# Mutations at the interface of a nanobody and a nucleotidyltransferase

A tyrosine on a helix of the target, a nucleotidyltransferase, lies at the centre of the site that the starting nanobody (VHH) covers. Its ring offers a broad surface for packing, and its hydroxyl can form hydrogen bonds. All structures and changes in binding described here come from computation, not experiment.

Target sequence: MTDDRMYLQDILDRFSRIEVYTKGGKTEFLQSSLIQDGVIRCFEVIGEAVKLLSPELRQTYSDIPWRRIAGFRDVLIHNYAGINLEEVWNVVEYNLPDLKSKIVQILSK

Starting nanobody: QLQLVESGGGLVQAGGSMRLSCAASRNIVEFVFGWHRQAPGKQRELVAKIRGEPTTEADSVKGRFTISRDNTKNTVYLQMNSLKVEDTAVYYCAASDLEYIRFYWGQGTQVTVSS

A model of the two together, with the target as the first chain:
């Protein structure tokens, strides 16, 4: 297993955790600080793992927005304004399935 | 930088059908689209989502609502069949691009289902 494959597996595992945490839907997510904290922590770990991927892998799969994924925390969390929970949910709902699928495809090779 | 305009809403009898349209101000190929709705006093909820195939529909509308897109017309549609009074809501078109992970919303169109 290469270092890149280990980091990709970490990313995939955390996408899968987010799916488990959020299976109860938007209302539950907005009402539970436990679920919110878990999802946000998963995005932080994903962002760090993306930063550890080799430049060569990122260039090979340049259709994946690696910089945006690595920056999810900065986009979703504001130090003074608090957490934009609606935007966190929008990422989970709109973008996560496609991003997860792309990671699965890389790992299947 | 993406503008979304919904149309096609109005009054319809229960059991009836209606088609909503969402016109985008530019090419939509790289966008994921969704239809959301918000009934009075309720949270806005996803109704259907499309990037390509397969589409995703909320359980409450599965089998009755179909989302589709026409990239040549830069338009996304929601076909609503077998409408129920509980489908009454303002319906919003939303889009997210994968490159910037940014969200765009229309102003909404009212759908009212009478019994």
């Amino acid at each position: 297993m290469t270092d890149d494959r280990m980091y990709l597996q970490d990313i995939l595992d955390r996408f899968s955790r987010i799916e488990v945490y959020t299976k109860g839907g938007k209302t539950e997510f907005l009402q539970s600080s436990l679920i919110q904290d878990g999802v946000i922590r998963c995005f932080e770990v994903i962002g760090e793992a993306v930063k550890l991927l080799s430049p060569e892998l990122r260039q090979t799969y340049s259709d994946i927005p690696w910089r945006r994924i690595a920056g999810f925390r900065d986009v979703l969390i504001h130090n003074y304004a608090g957490i934009n929970l609606e935007e966190v949910w929008n990422v989970v709902e709109y973008n996560l399935p496609d991003l997860k699928s792309k990671i699965v495809q890389i790992l299947s090779k | 930088q993406l503008q979304l305009v919904e149309s096609g809403g109005g009054l319809v009898q229960a059991g009836g059908s209606m088609r909503l349209s969402c016109a985008a101000s530019r090419n939509i190929v790289e966008f994921v689209f969704g239809w959301h709705r918000q009934a009075p006093g309720k949270q806005r909820e996803l109704v259907a989502k499309i990037r390509g195939e397969p589409t995703t529909e909320a359980d409450s509308v599965k089998g009755r609502f179909t989302i589709s897109r026409d990239n040549t017309k830069n338009t996304v549609y929601l076909q609503m069949n077998s409408l129920k009074v509980e489908d009454t809501a303002v319906y919003y078109c939303a889009a997210s691009d994968l490159e910037y992970i940014r969200f765009y919303w229309g102003q909404g169109t009212q759908v009212t289902v009478s019994s």

Residues are numbered sequentially along each chain, not by an antibody scheme. The tyrosine, target Tyr94, is surrounded by binder Val32 in CDR1, His36 and Leu46 in the framework, Lys49 in CDR2, and Ser96 and Phe103 in CDR3. It forms hydrogen bonds with binder His36 and the backbone of binder Gly34. Nearby, binder Arg51 makes a salt bridge with target Asp98, while CDR3 extends to target Arg68 and Phe72.

Each variant is made from, and compared with, the best design so far, called the reference.

## CDR3 and neighbouring CDR1

Mutating binder Glu99 to Gln in CDR3 raises predicted affinity. The glutamate only grazes target Pro65 and Arg68, and the glutamine lies just as loosely beside Ser62, Asp63 and Pro65. Removing a negative charge near target Asp63 may help, although such light contacts leave the cause uncertain. Gln99 is carried forward.

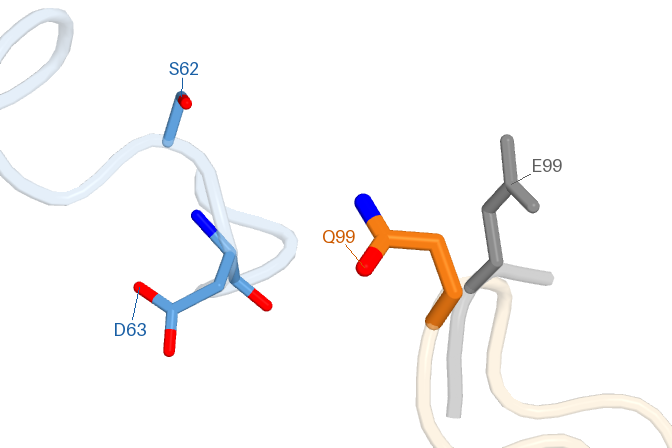
Binder Glu99 to Gln beside target Ser62 and Asp63, with the old side chain in gray, the new one in orange and target residues in blue. The close-ups each come from a single predicted structure, whose polar contacts are dashed; only those that persist from model to model count as bonds in the text.

With binder Phe103 mutated to Tyr, computed binding stays about the same. Both rings rest against target Asn90, Val91 and Tyr94, and the tyrosine adds hydrogen bonds to Asn95 and the backbones of Asn90 and Val91. The cost of burying a hydroxyl may offset these bonds, as may the approach of binder Arg102 to the likewise positive target Arg68. The reference keeps Phe103.

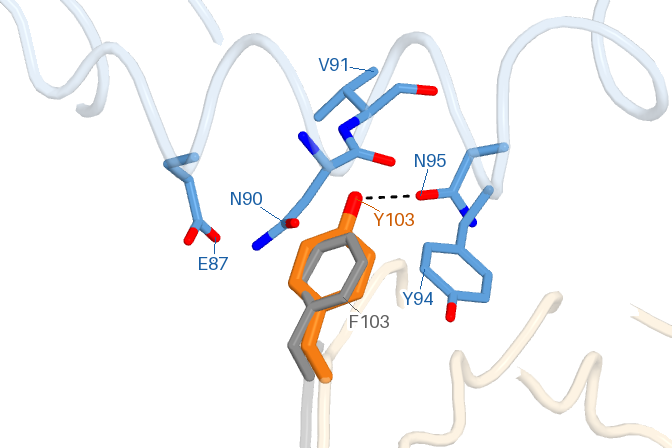
Binder Phe103 to Tyr, with target Glu87, Asn90, Val91, Tyr94 and Asn95.

In CDR1, binder Phe33 to Met leaves predicted affinity essentially unchanged. Either side chain makes only marginal contact with target Tyr94, so the aromatic ring appears to contribute little to the interface. The mutation is not kept.

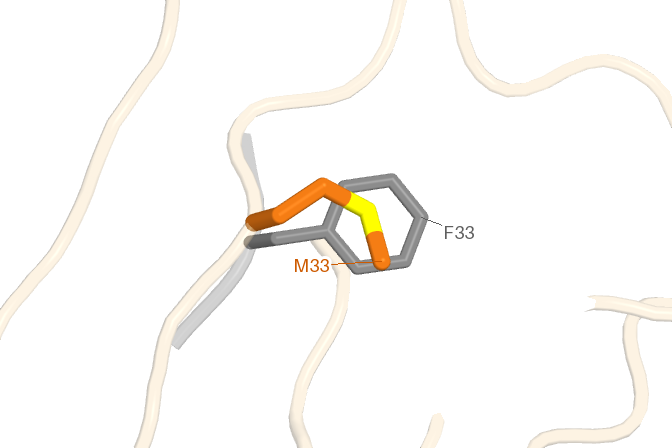
Binder Phe33 to Met, with no target residue close enough to be drawn.

Predicted affinity falls when binder Ile101 is mutated to Asp in CDR3. The isoleucine nestles among target Pro65, Arg68, Phe72 and Asn95, and its backbone forms a hydrogen bond with Arg68. The aspartate variant cannot be placed reliably on the target. A short, charged side chain is probably a poor match for this largely nonpolar patch, even with an arginine nearby. Ile101 stays.

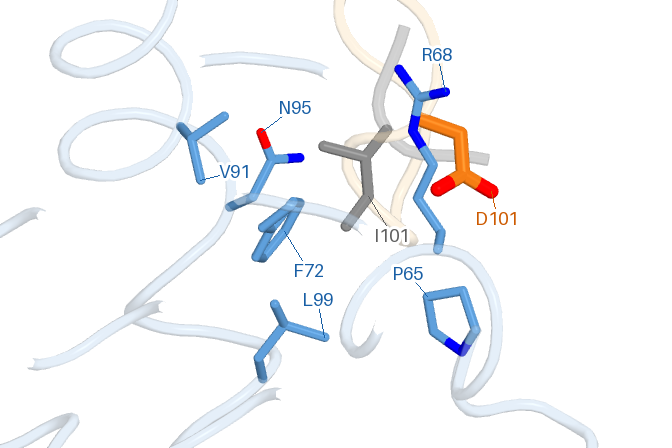
Binder Ile101 to Asp, laid onto the reference pose, with target Pro65, Arg68, Phe72, Val91, Asn95 and Leu99.

## Around target Glu93, Tyr94 and Asn95

Binder Lys49 to Asn, in CDR2, sends computed binding sharply down. The lysine donates a hydrogen bond to the backbone of target Glu93, whereas the variant has no well-defined bound arrangement. Asparagine is probably too short to reach that backbone, and it lacks the positive charge that suits an acidic neighbour. Lys49 is retained.

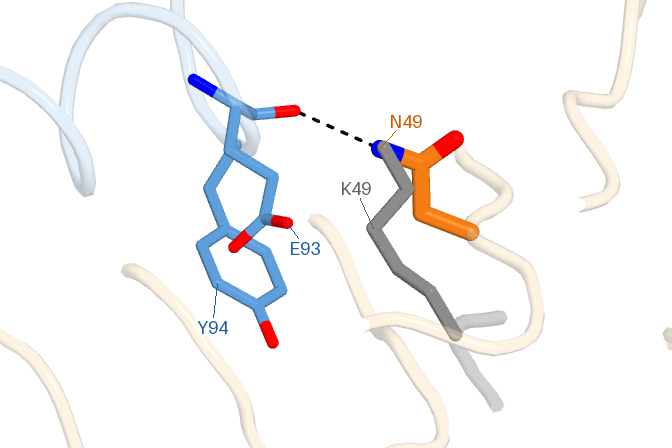
Binder Lys49 to Asn, with target Glu93 and Tyr94.

Binder Leu98 to Gln, in CDR3, sends computed binding up. The leucine merely brushes target Pro65, Asn95 and Asp98, while the glutamine forms a hydrogen bond with the backbone of Tyr94. Binder Lys49 also gains a salt bridge with target Glu93. An amide with a defined partner seems to suit this polar spot better than a loosely held hydrocarbon. The variant becomes the reference.

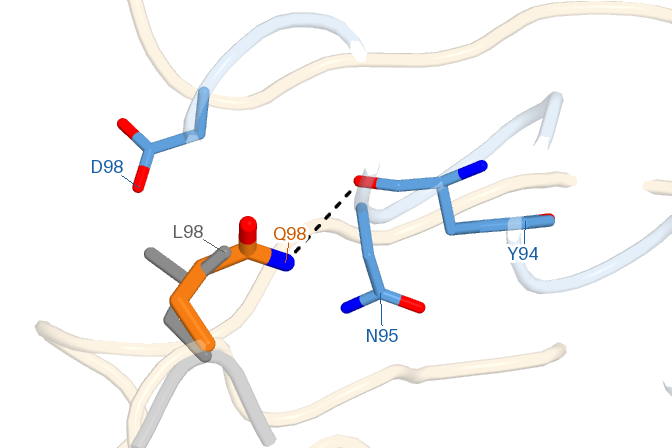
Binder Leu98 to Gln, with target Tyr94, Asn95 and Asp98.

Mutating binder Pro54 to Thr in CDR2 has no clear effect on predicted affinity. Neither residue makes a lasting contact with the target, which is consistent with a position outside the interface. The reference is unchanged.

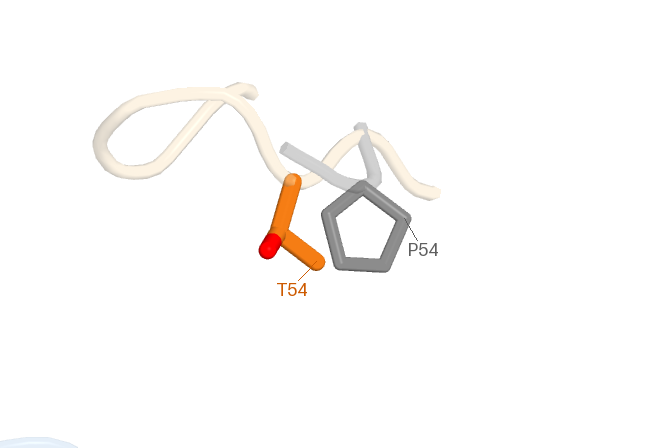
Binder Pro54 to Thr, with no target residue near enough to show.

When binder Ser96 is mutated to Asn in CDR3, predicted affinity rises. Both residues lie against target Tyr94 and form a hydrogen bond with Asn95, so the contacts alone do not explain the gain. The longer amide may make the same interactions with better geometry. Asn96 joins Gln98 and Gln99 in the reference.

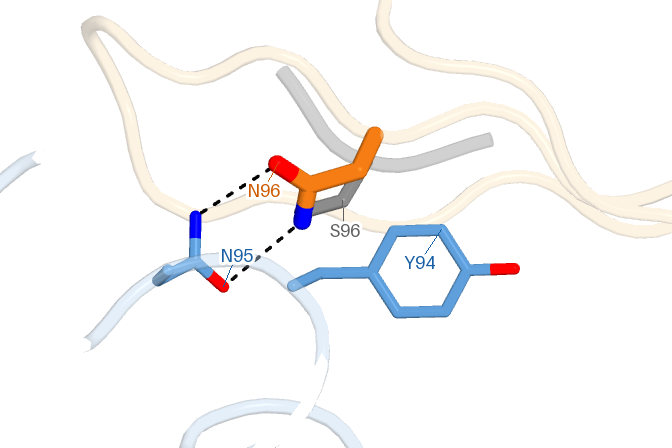
Binder Ser96 to Asn, with target Tyr94 and Asn95.

## The CDR2 loop

A variant with binder Pro54 mutated to Val shows about the same computed binding as the reference. Like proline and threonine, valine finds no steady partner on the target. Elsewhere, binder Arg51 trades its salt bridge with target Asp98 for a hydrogen bond to the backbone of Tyr94, and these changes may cancel. Pro54 stays.

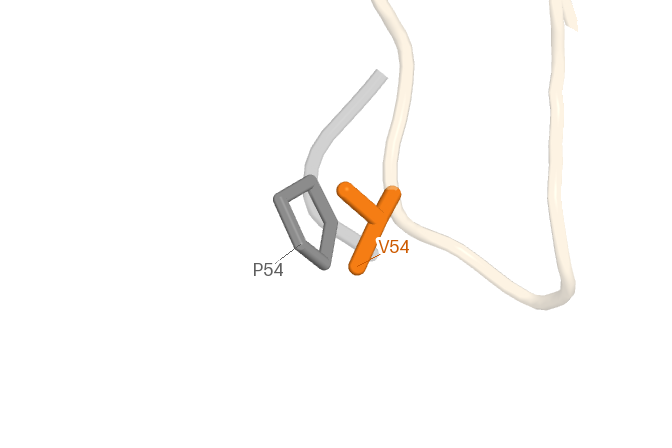
Binder Pro54 to Val, with no target residue within drawing range.

Predicted affinity holds level with binder Glu57 mutated to Tyr. Neither side chain engages the target consistently, which probably explains why exchanging a charge for a large ring matters so little. The mutation is set aside.

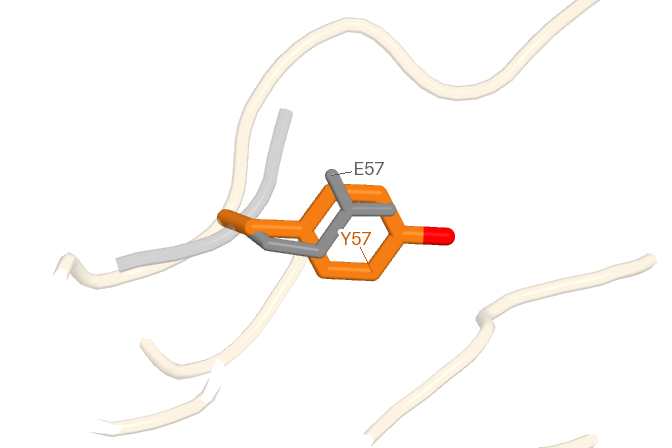
Binder Glu57 to Tyr, with no target residue close enough to appear.

## CDR3 and CDR1 along the Tyr94 helix

Mutating binder Asp97 to Thr in CDR3 gives a much lower predicted affinity. The aspartate has only a glancing contact with target Asn95, yet the variant settles into no dependable pose. Direct contacts do not account for so large a loss, though the aspartate may help hold CDR3 in shape. Asp97 is retained.

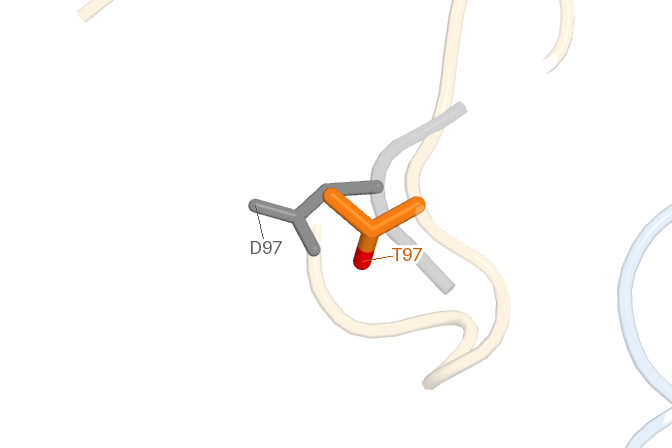
Binder Asp97 to Thr, laid onto the reference pose, with no target residue close enough to be drawn.

With binder Phe103 mutated to Val, computed binding goes down steeply. The phenylalanine spans target Asn90, Val91 and Tyr94, but valine reaches only Asn90. In this version of the loop, the smaller nonpolar side chain apparently gives up packing with nothing to compensate. The variant is dropped.

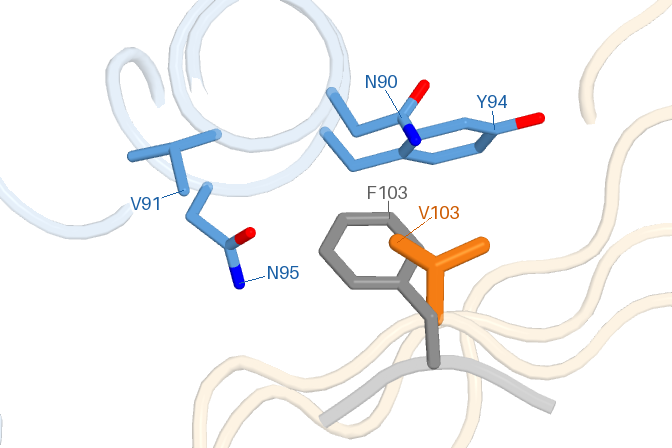
Binder Phe103 to Val, with target Asn90, Val91, Tyr94 and Asn95.

In CDR1, binder Val32 to Trp causes a large fall in predicted affinity. Tryptophan still sits against target Tyr94, as valine does, but binder Arg51 loses its salt bridge with target Asp98. The bulky indole may crowd the space around the tyrosine and disturb neighbouring contacts. Val32 stays.

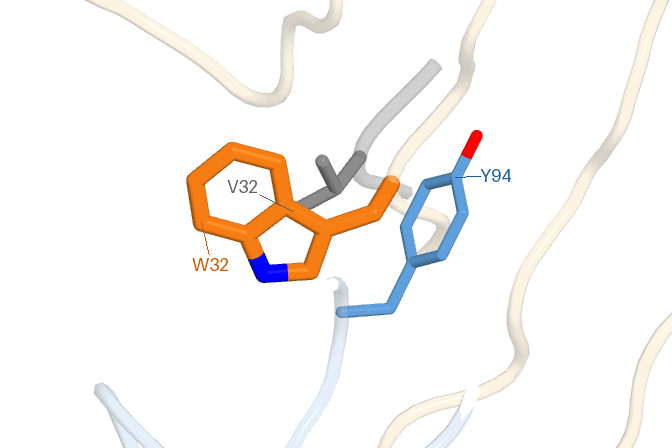
Binder Val32 to Trp, with target Tyr94.

Binder Tyr100 to Leu and Phe103 to Thr, made together in CDR3, give a higher predicted affinity. The backbone of Tyr100 forms a hydrogen bond with target Arg68, a residue that Leu100 only skims, and binder Ile101 loses its own backbone bond to that arginine. Thr103 keeps the contact with target Asn90 but not those with Val91 and Tyr94. Meanwhile, binder Gln99 gains a hydrogen bond to the backbone of target Asp63.

These changes, mostly losses, do not readily explain the result. The loop may settle differently, or threonine's hydroxyl may suit the surroundings of target Asn90 better than valine's methyl group. Neither mutation is tested alone, so neither can take the credit. Both enter the reference.

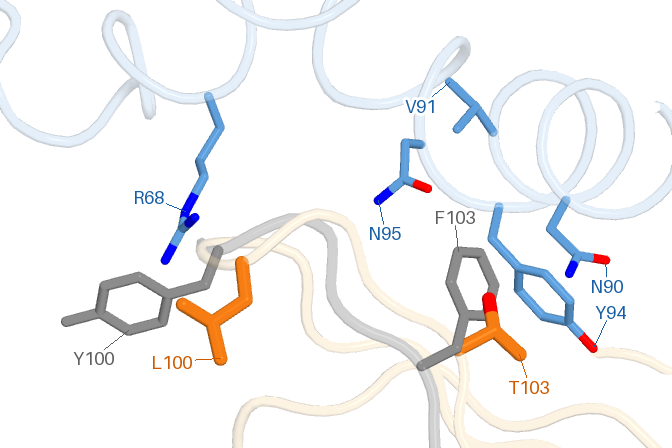
Binder Tyr100 to Leu and Phe103 to Thr, with target Arg68, Asn90, Val91, Tyr94 and Asn95.

Mutating binder Asn96 to Asp lowers computed binding greatly. The asparagine leans on target Tyr94 and forms a hydrogen bond with Asn95, while the aspartate variant yields no trustworthy model of the complex. Serine and asparagine are both neutral and can donate hydrogen bonds. Aspartate keeps asparagine's shape but replaces the donor with a charge, which is probably costly to bury here. Asn96 is retained.

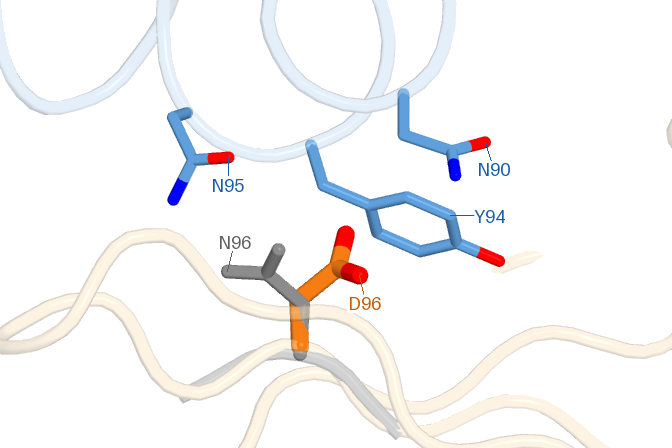
Binder Asn96 to Asp, laid onto the reference pose, with target Asn90, Tyr94 and Asn95.

## Positions across the CDR loops

Binder Thr55 to Pro, in CDR2, leaves predicted affinity about where it is. Neither residue has a persistent contact with the target, and this stretch of the loop appears to tolerate proline's restricted backbone. The reference keeps Thr55.

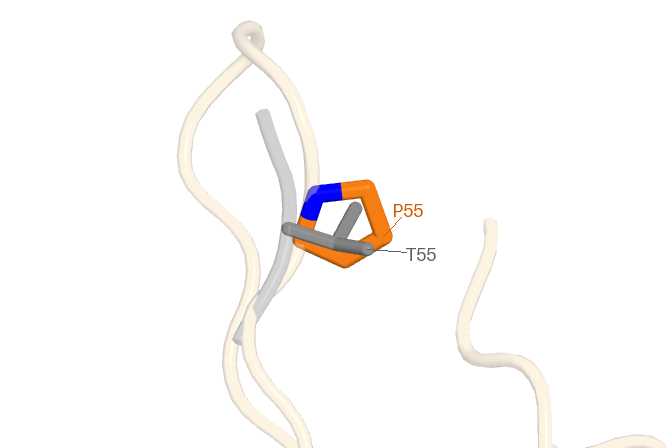
Binder Thr55 to Pro, with no target residue near enough to show.

When binder Val32 to Ile in CDR1 is combined with Gln99 to Met in CDR3, predicted affinity falls. Isoleucine preserves the contact with target Tyr94. Methionine lies against target Asp63 and Pro65 but cannot reproduce glutamine's hydrogen bond to the Asp63 backbone, and binder Lys49 loses its salt bridge with target Glu93. The lost polar interactions are a plausible cause, but the effect cannot be assigned to either mutation. Neither is kept.

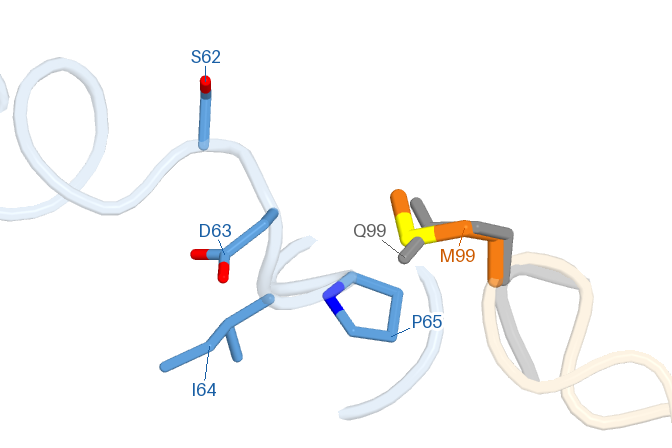
Binder Gln99 to Met, with target Ser62, Asp63, Ile64 and Pro65.

## The whole interface

The best design carries Ser96 to Asn, Leu98 to Gln, Glu99 to Gln, Tyr100 to Leu and Phe103 to Thr, all in the binder's CDR3. Its predicted affinity is far higher than that of the starting nanobody, and its interface is modelled with confidence.

Final nanobody: QLQLVESGGGLVQAGGSMRLSCAASRNIVEFVFGWHRQAPGKQRELVAKIRGEPTTEADSVKGRFTISRDNTKNTVYLQMNSLKVEDTAVYYCAANDQQLIRTYWGQGTQVTVSS

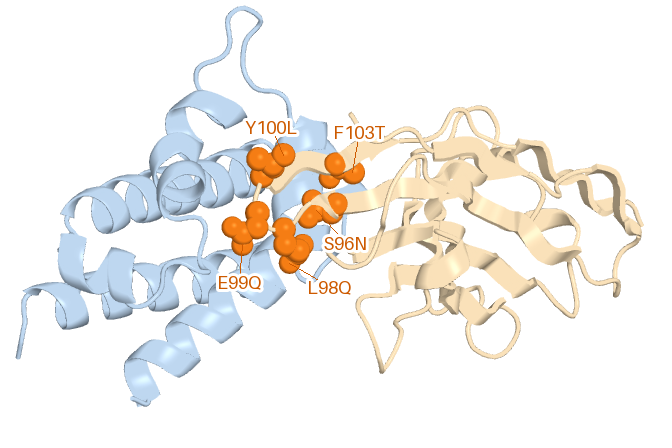
The final complex, with the target in pale blue, the binder in pale orange and the side chains that differ from the start as orange spheres.

The predictions favor a binder that encloses target Tyr94 and satisfies the polar groups around it. A compact Val32, together with His36 and the Gly34 backbone, holds the tyrosine. The binder's long, positive Lys49 pairs with target Glu93, and its hydrophobic Ile101 covers the patch around target Pro65, Phe72 and Val91. Binder framework residues Gln43, Arg44 and Leu46 extend the interface to target Leu30, Lys26 and Glu93, respectively.

In CDR3, neutral amides are favored at binder positions 96, 98 and 99, where they form hydrogen bonds with target Asn95, the Tyr94 backbone and the Asp63 backbone. Binder position 103 appears to depend on context: phenylalanine and tyrosine do far better than valine alongside Tyr100, while threonine paired with Leu100 is better still.

The predictions disfavor aspartate at binder positions 96 and 101, tryptophan at 32, a short neutral residue at 49, and Ile32 combined with Met99. They also favor keeping binder Asp97, despite its slight contact with the target. The mutations tried at binder positions 33, 54, 55 and 57 make little difference to computed binding.